The target is a bacterial cyclic nucleotide-binding protein, or possibly one domain of it.

Target sequence: MTAQRNGIVGESKITNHIIDCLSFIPLFDGLSPADLRIVAKHMHFIEVDEGELVFEEGEPGDYVCFVASGSLEVIKESSKGERAALATLSRGRSIGEMALIDEFPRSATVIAKTSATLITLSRGNFNLILANHPQAGVPVLKGLSRLLSMNLRKTSGQLANLMLSYE

Starting minibinder: SREARVEVFGLAVLIYFIFAESEKAKREAVRAMREAGITPEELRRVFERYRDFLREVVGPIVDEIAEELFREAES

Modelled complex:
């Protein structure tokens, strides 16, 4: 909720700005310029101030965020109440992409490390793209699968390192 | 067209099932297939079309995961 803000700019100007930001996001590399515009029309900017909460661990999640500018910090709380910074996300990175495919609660807390501008895509709008524009949907799905595979390998490596440090 | 819809939603179902982190998420992917009106036969054809891509992204285990999905879809 607190992370959701809309700019006051004409629709085509906002869409063009989103398109420019998407050039830094590998998920969308496979889209034609026309399909990229279709996708961008279903997305929104939000702006967060340094220290603002983007979303909290345990909250329902139904959108993915992409960092257009600034940086975010991913924080996880242990069962003992200790907080650890897991990652810093900068321009071109994403968080919460699993929300496009399932309804699991957010697995970590995310805050703005600096003032940041994010681009969001809701699960509802993602499904509208698939339904109404299948030609754009296929390359987006391919990009999503690559992103999910990459994140799984990264997470598995981090867990292995932690497990080894106990020895 | 229906062919295009089957392709994109079939691919989505495959991805949702392959990357599902729970048995609940797997069941939801099968439900999505049925709600989209995609038959198990159609889903198998979509898998065959994208098999090389999915093997590249996920690895050869994807064949076993897809067979699990097909068994669930056909039951």
């Amino acid at each position: 909720m607190t992370a959701q803000r809309n700019g006051i700019v004409g629709e085509s100007k906002i869409t063009n700005h989103i398109i420019d930001c998407l050039s830094f996001i590998p998920l969308f590399d496979g889209l034609s310029p026309a399909d990229l515009r279709i996708v961008a029309k279903h997305m929104h900017f939000i702006e967060v101030d340094e220290g603002e909460l983007v979303f909290e661990e345990g909250e329902p999640g139904d959108y993915v965020c992409f960092v257009a500018s600034g940086s975010l910090e991913v924080i996880k709380e242990s069962s003992k109440g200790e907080r650890a910074a897991l990652a810093t996300l900068s321009r071109g990175r994403s968080i919460g992409e699993m929300a496009l495919i399932d309804e699991f609660p957010r697995s970590a807390t995310v805050i703005a490390k600096t003032s940041a501008t994010l681009i969001t895509l809701s699960r509802g709008n993602f499904n509208l793209i698939l339904a109404n524009h299948p030609q754009a949907g296929v390359p987006v799905l391919k990009g999503l699968s690559r992103l999910l595979s990459m994140n799984l390998r990264k997470t598995s490596g981090q867990l292995a390192n932690l497990m080894l440090s106990y020895e | 067209s229906r062919e295009a819809r089957v392709e994109v939603f079939g691919l989505a179902v495959l991805i949702y099932f392959i990357f599902a982190e729970s048995e609940k998420a797997k069941r939801e992917a099968v439900r999505a297939m049925r709600e989209a009106g995609i038959t198990p036969e159609e889903l198998r054809r979509v898998f065959e079309r994208y098999r090389d891509f999915l093997r590249e992204v996920v690895g050869p285990i994807v064949d076993e995961i897809a067979e699990e999905l097909f068994r669930e879809a056909e039951s």

The structures are computed, and every effect on binding comes from a computational interface score rather than an experiment.

## Trial 1: F19H and V57I

Phe19, in the binder's first helix, lay against target Ser145, Leu148, Ser149 and Leu152. Val57, in its third helix, touched target Ser145 and Arg146 and made a backbone hydrogen bond to Ser149. The predicted effect of the pair was strongly negative, so the starting sequence remained the working design.

His19 hydrogen-bonded to Ser145 but lost Leu152, while the backbone bond at position 57 moved to target Arg153. A smaller, more polar ring probably covered the leucines less well, though Ile57 may share the blame.

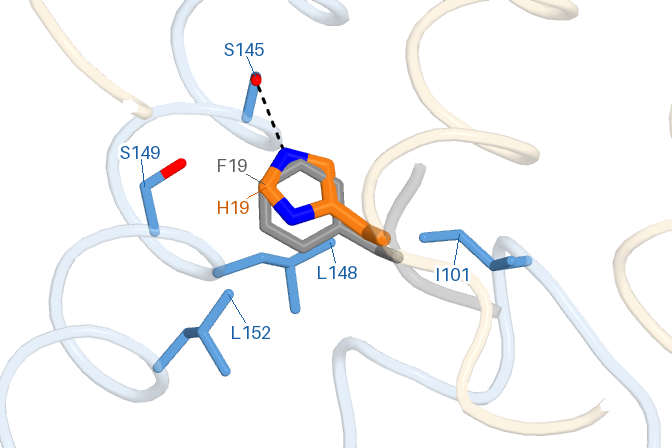
F19H beside target Ser145, Leu148, Ser149 and Leu152, with the old side chain gray, the new one orange and target residues blue. These views use one predicted model apiece and draw its polar contacts as dashes; the text goes by what most predictions agree on, which may be fewer bonds.

## Trial 2: F19Y

This mutation added a hydroxyl to the same ring, which rested on the target's serines and leucines. The variant came out behind in the prediction.

Tyr19 kept those contacts and added hydrogen bonds to Ser145 and Ser149. Burying a hydroxyl means stripping away its water, and the new bonds may not have repaid that cost.

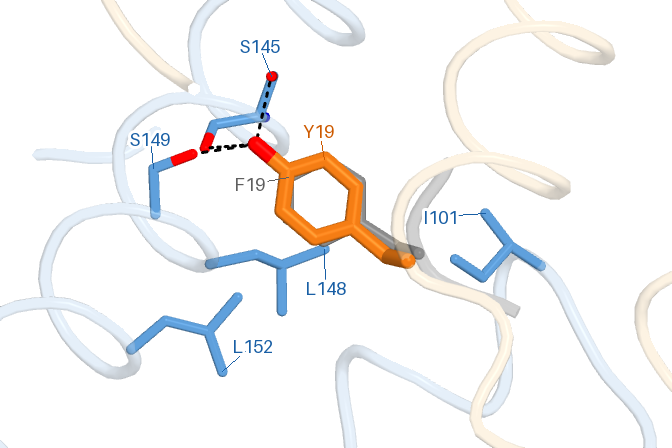
F19Y with target Ile101, Ser145, Leu148, Ser149 and Leu152.

## Trial 3: V8R and E21L

Val8, in the first helix, sat among target Leu130, Pro134, Gly137 and Val138. Glu21, in the following binder loop, touched target Met98 and lay near the like charge of Asp102. Predicted affinity fell sharply.

The model could not place the variant reliably. A long, charged arginine seems ill suited to the nonpolar site around position 8, but its effect could not be separated from that of Leu21.

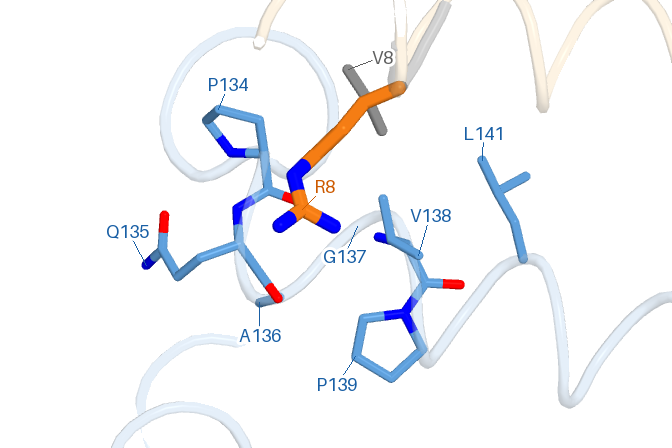
V8R, laid onto the earlier design's pose, near target Pro134, Gly137, Val138 and Leu141.

## Trial 4: E7M and E21V

Both mutations made a binder glutamate hydrophobic: Glu7, which leaned on target Val138, and Glu21, beside target Met98. The result was far inferior by the score.

No dependable binding mode emerged. Removing an acid near Asp102 might have been expected to help, and the original contacts do not explain the loss.

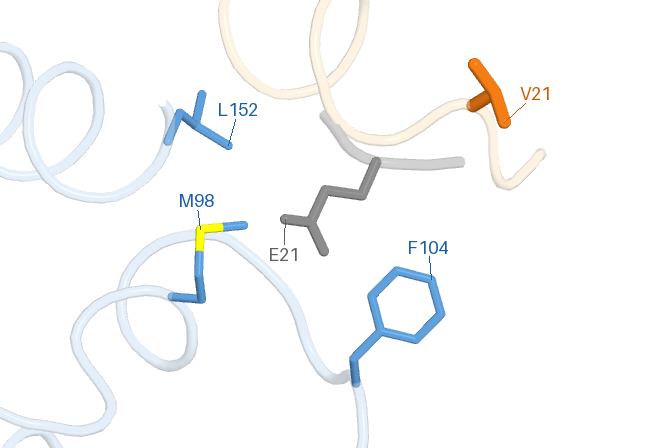
E21V, superimposed on the earlier pose, with target Met98, Phe104 and Leu152.

## Trial 5: L11S and E21R

Leu11, in the first helix, packed against target Leu141, and Glu21 was the loop acid near target Asp102. These mutations were predicted to diminish binding greatly.

The complex was again poorly defined. Serine probably gave up useful hydrophobic cover of Leu141, and if the charge reversal offered anything, it was not enough.

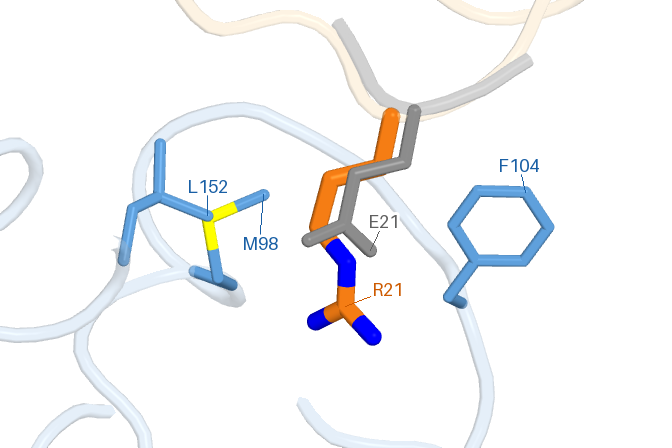
E21R on the earlier design's pose, with target Met98, Phe104 and Leu152.

## Trial 6: F19I and S22L

Phe19 covered the target helix around Leu148, while Ser22, in the binder loop, touched target Phe104. This pair finished far behind in the prediction.

There was no trustworthy pose to inspect. Isoleucine is hydrophobic, but its branched shape may be a poor substitute for a flat ring. The bulkier Leu22 could also have interfered.

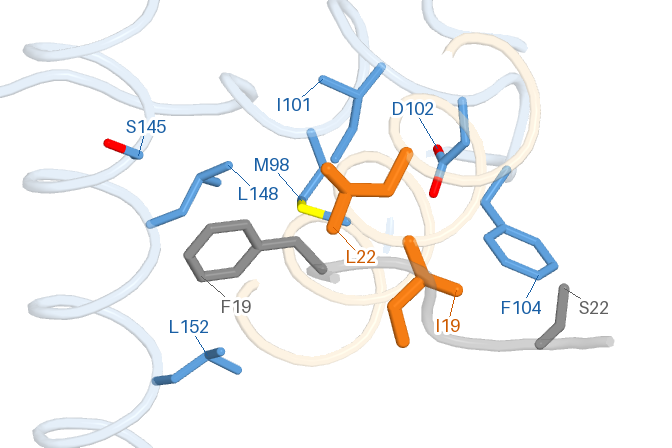
F19I and S22L, overlaid on the earlier pose, with target Ile101, Phe104, Ser145 and Leu148.

## Trial 7: A12V and Y16W

Two first-helix residues were enlarged: Ala12, which touched target Leu141, and Tyr16, which touched target Ile101. Predicted affinity was essentially unchanged, and the working design was kept.

Val12 stayed on Leu141, Trp16 reached Asp102 as well as Ile101, and binder Ala25 met target Phe104. However, binder Val8 lost Gly137 and Val138, and Ile15 lost Ser145. The gains and losses seem to have cancelled.

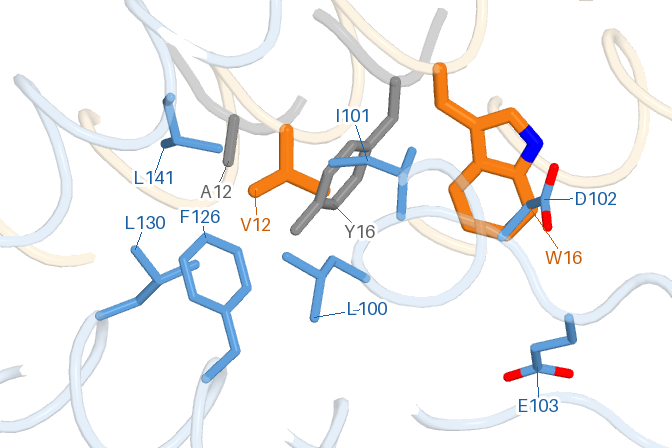
Y16W and A12V with target Ile101, Asp102, Leu130 and Leu141.

## Trial 8: A12I and Y50N

Ala12 faced target Leu141, and Tyr50, in the third helix, rested on target Val138 and Lys142. The predicted effect was heavily negative.

The binder's placement became uncertain. Asparagine could hardly cover the surface that the aromatic ring had, and isoleucine may have been too large for position 12. Either could account for the result.

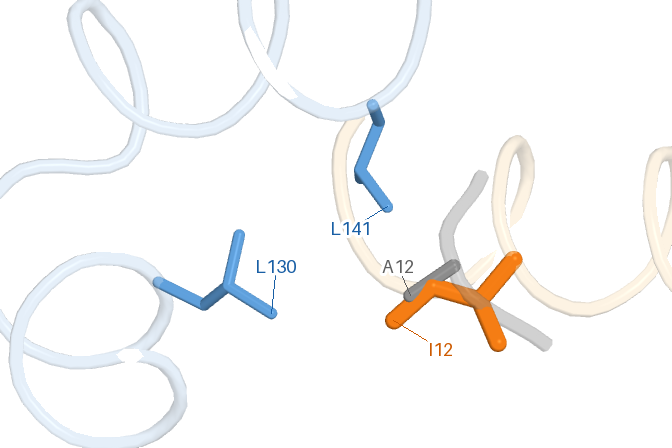
A12I next to target Leu130 and Leu141.

## Trial 9: A12E and F19I

This trial changed Ala12, against target Leu141, along with Phe19, against the stretch from Ser145 to Leu152. By the score, the variant was markedly inferior.

It yielded no reliable complex. A carboxylate against a leucine is likely to be costly, although F19I had already appeared in a variant that fared as badly.

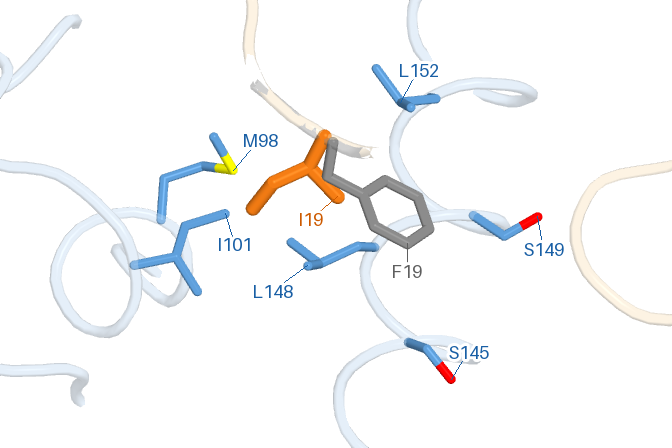
F19I, placed on the earlier pose, with target Ser145, Leu148, Ser149 and Leu152.

## Trial 10: V8L

Only Val8 changed, in its site between target Leu130, Pro134, Gly137 and Val138. Predicted affinity dropped steeply.

The model no longer settled on a pose. Since leucine is also nonpolar, size or shape was the likely problem. This also suggested that Arg8 could have been too bulky, whatever its charge.

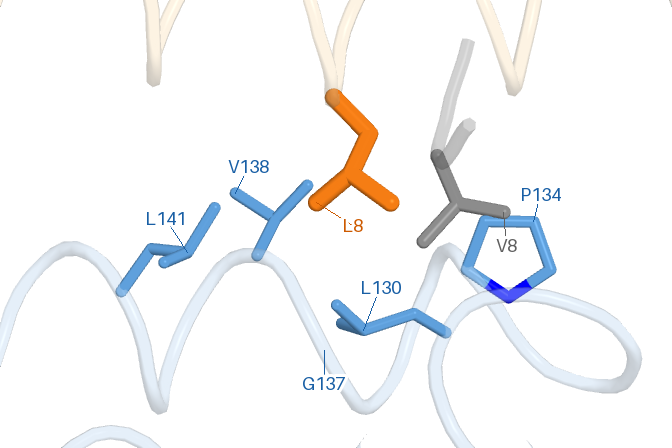
V8L among target Leu130, Pro134, Gly137, Val138 and Leu141.

## Trial 11: V8A and F19H

Val8, beside target Pro134 and its neighbors, was shortened, and Phe19, on the Leu148 patch, became histidine again. The combination came out behind in the prediction.

Ala8 touched only Pro134, and binder Arg5 reached target Ala131. His19 again bonded to Ser145 and missed Leu152, and binder Val57 lost its backbone bond to Ser149. Histidine was the likelier culprit given the earlier results, but this pair could not establish that.

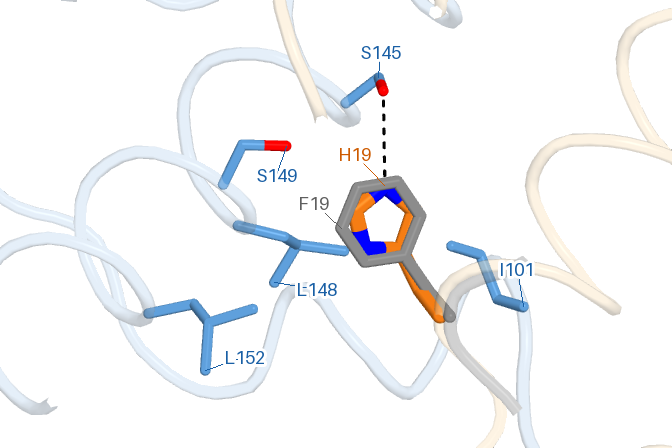
F19H with target Ile101, Ser145, Leu148, Ser149 and Leu152.

## Trial 12: K24E and A36R

Lys24 and Ala36 both lay in the binder's second helix, and neither had a persistent contact with the target. The mutations were predicted to boost binding, and this variant became the working design.

Glu24 still had no steady partner, Arg36 only grazed target Asn127, and binder Ala25 now packed against target Phe104. These contacts explain little. An acid near a helix's start and a base toward its end can stabilize it, so the benefit may have been indirect, and neither mutation can be credited alone.

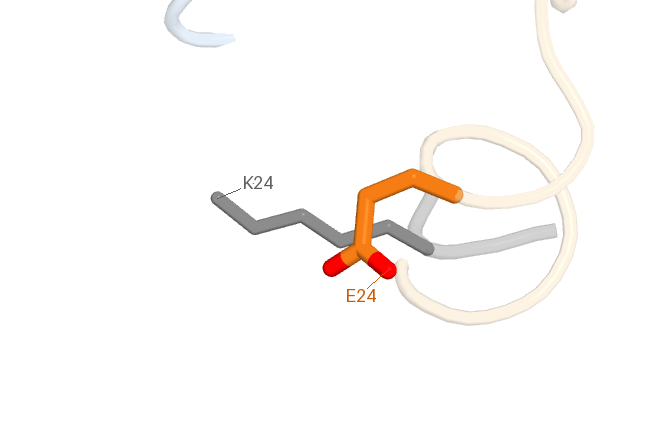
K24E, with no target residue near enough to be drawn.

## Trial 13: A4V and I15L

In the first helix, Ala4 touched target Pro134, and Ile15 touched target Leu141 and Ser145. Against the new working design, the predicted effect was strongly negative.

Val4 and Leu15 kept the same partners, so the contacts offer no explanation. Extra bulk against the proline, or the altered branching at position 15, may have spoiled a close fit.

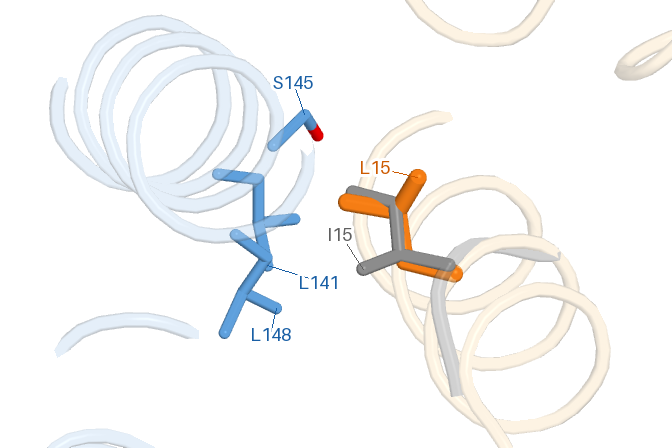
I15L with target Leu141, Ser145 and Leu148.

## Trial 14: V8A

Val8, still set among target Leu130, Pro134, Gly137 and Val138, was now shortened on its own. Predicted affinity rose, and the mutation joined K24E and A36R in the working design.

Ala8 kept only Leu130 and Pro134, but binder Arg5 gained target Ala131 and Tyr16 gained target Asp102. The smaller, helix-favoring residue probably let the first helix seat better, consistent with the poor showing of leucine and arginine here. The result also pointed to His19 as the liability in trial 11, although the background differed.

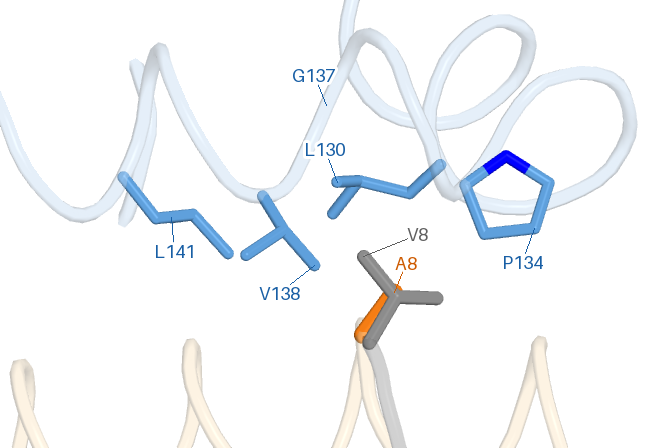
V8A with target Leu130, Pro134, Gly137, Val138 and Leu141.

## Trial 15: A4E and F9A

Ala4 sat on target Pro134, and Phe9, further along the first helix, covered target Asn127, Leu130 and Ala131. The variant proved far inferior by the score.

Glu4 still touched Pro134, but Ala9 made no lasting contact, and binder Tyr16 lost Asp102. Removing the ring probably uncovered a hydrophobic patch, though a charge against the proline may have added to the cost.

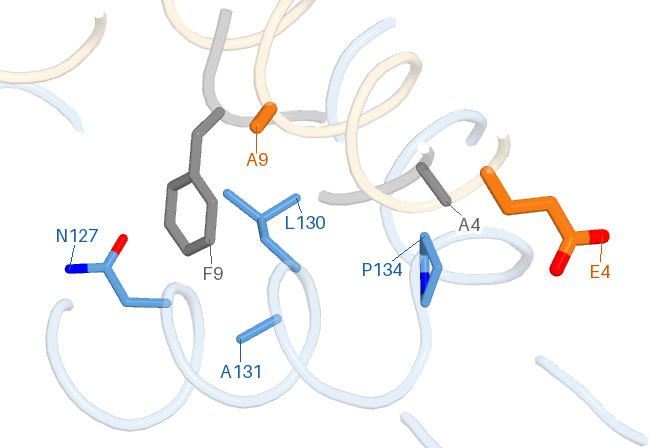
F9A and A4E with target Asn127, Leu130, Ala131 and Pro134.

## Trial 16: V57Q and V58W

In the third helix, Val57 packed against target Ser145 and Arg146, with backbone hydrogen bonds to Ser149 and Arg153. Its neighbor Val58 only brushed Ser149. Replacing both was predicted to diminish binding severely.

No convincing pose remained. Backbone bonds need a close approach, which either larger side chain could have prevented.

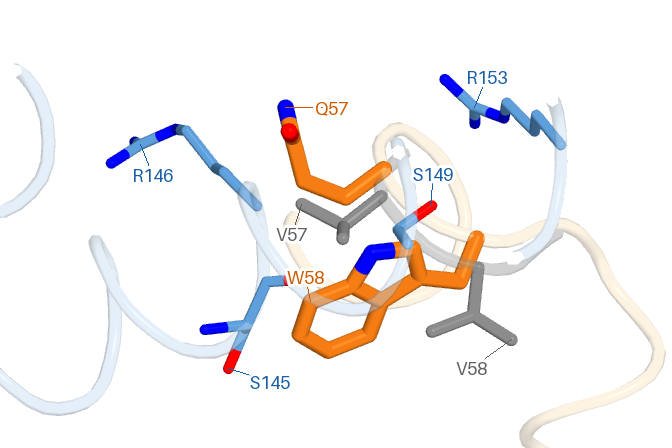
V57Q and V58W, laid onto the earlier pose, with target Ser145, Arg146, Ser149 and Arg153.

## Trial 17: F19Q

In the working design, Phe19 contacted target Ser145, Leu148 and Ser149. With glutamine there, predicted affinity fell a long way.

Gln19 held on to Leu148 alone, and binder Glu24 lost a contact it had by then acquired with target Phe104. Alongside the histidine, tyrosine and isoleucine variants, this suggested that the site favors a side chain that is both flat and nonpolar.

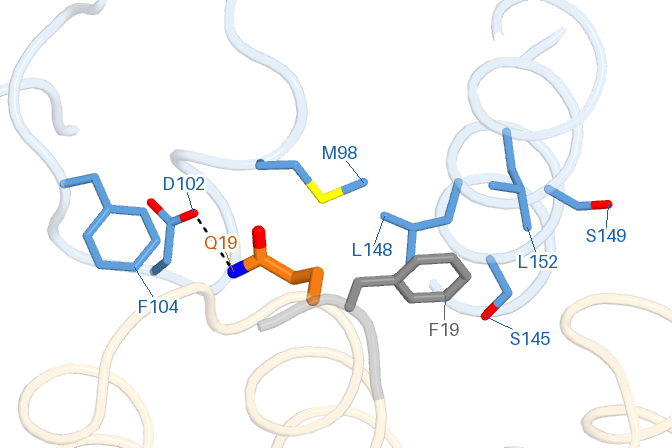
F19Q with target Phe104, Ser145, Leu148, Ser149 and Leu152.

## Trial 18: A4L and Y50V

Ala4, against target Pro134, was enlarged, while Tyr50, against target Val138 and Lys142, was made smaller. The pair ended far behind in the prediction.

The model found no secure placement. Leucine may have crowded the proline, and valine may have fallen short of the tyrosine's partners, but neither was tested alone.

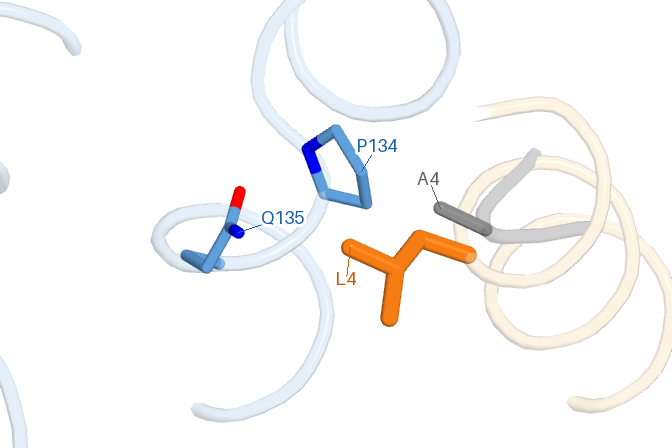
A4L beside target Pro134 and Gln135.

## What the target wants

The best design came from trial 14. It carried V8A, K24E and A36R, had a confidently modelled interface, and was superior to the start by the score.

Final sequence: SREARVEAFGLAVLIYFIFAESEEAKREAVRAMRERGITPEELRRVFERYRDFLREVVGPIVDEIAEELFREAES

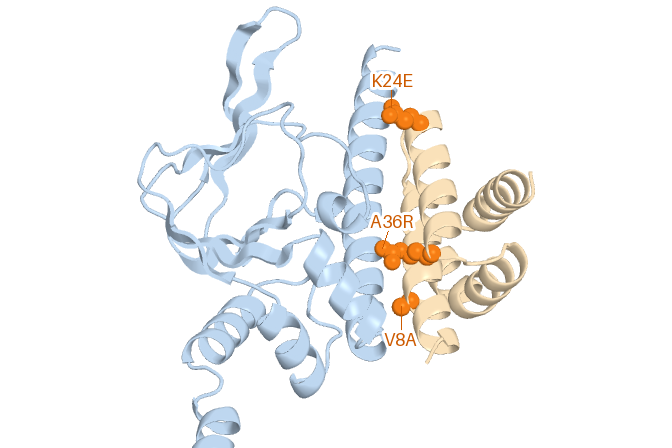
The final complex, with the target pale blue, the binder pale orange and side chains that differ from the start as orange spheres.

The predictions favor a close, mostly nonpolar fit along the binder's first helix. Small residues suit positions 4 and 8, against target Pro134 and Leu130, with firmer evidence for Ala8. Phe9 covers target Leu130 and Ala131, and Arg5 hydrogen-bonds to the Ala131 backbone. Leu11, Ala12 and Ile15 meet target Leu141 with aliphatic side chains. Position 16 carries an aromatic ring against target Ile101, and tryptophan was tolerated there together with Val12. At position 19, against target Ser145, Leu148 and Ser149, phenylalanine outperformed every alternative tried.

On the third helix, the predictions favor keeping the rings of Tyr50 and Phe53 along target Val138, Lys142 and Arg146, although Phe53 was never varied. They also favor a compact Val57, whose backbone bonds to target Ser149 and Arg153. In the second helix, Glu24 and Arg36 are supported only as a pair.

The changes to avoid are added bulk at position 8 and polar groups at position 19, even ones that form hydrogen bonds. Enlarging positions 4, 57 or 58, shrinking positions 9, 11 or 50, and replacing Glu21 also fared badly in the predictions, but always alongside another mutation, so those cautions are less certain.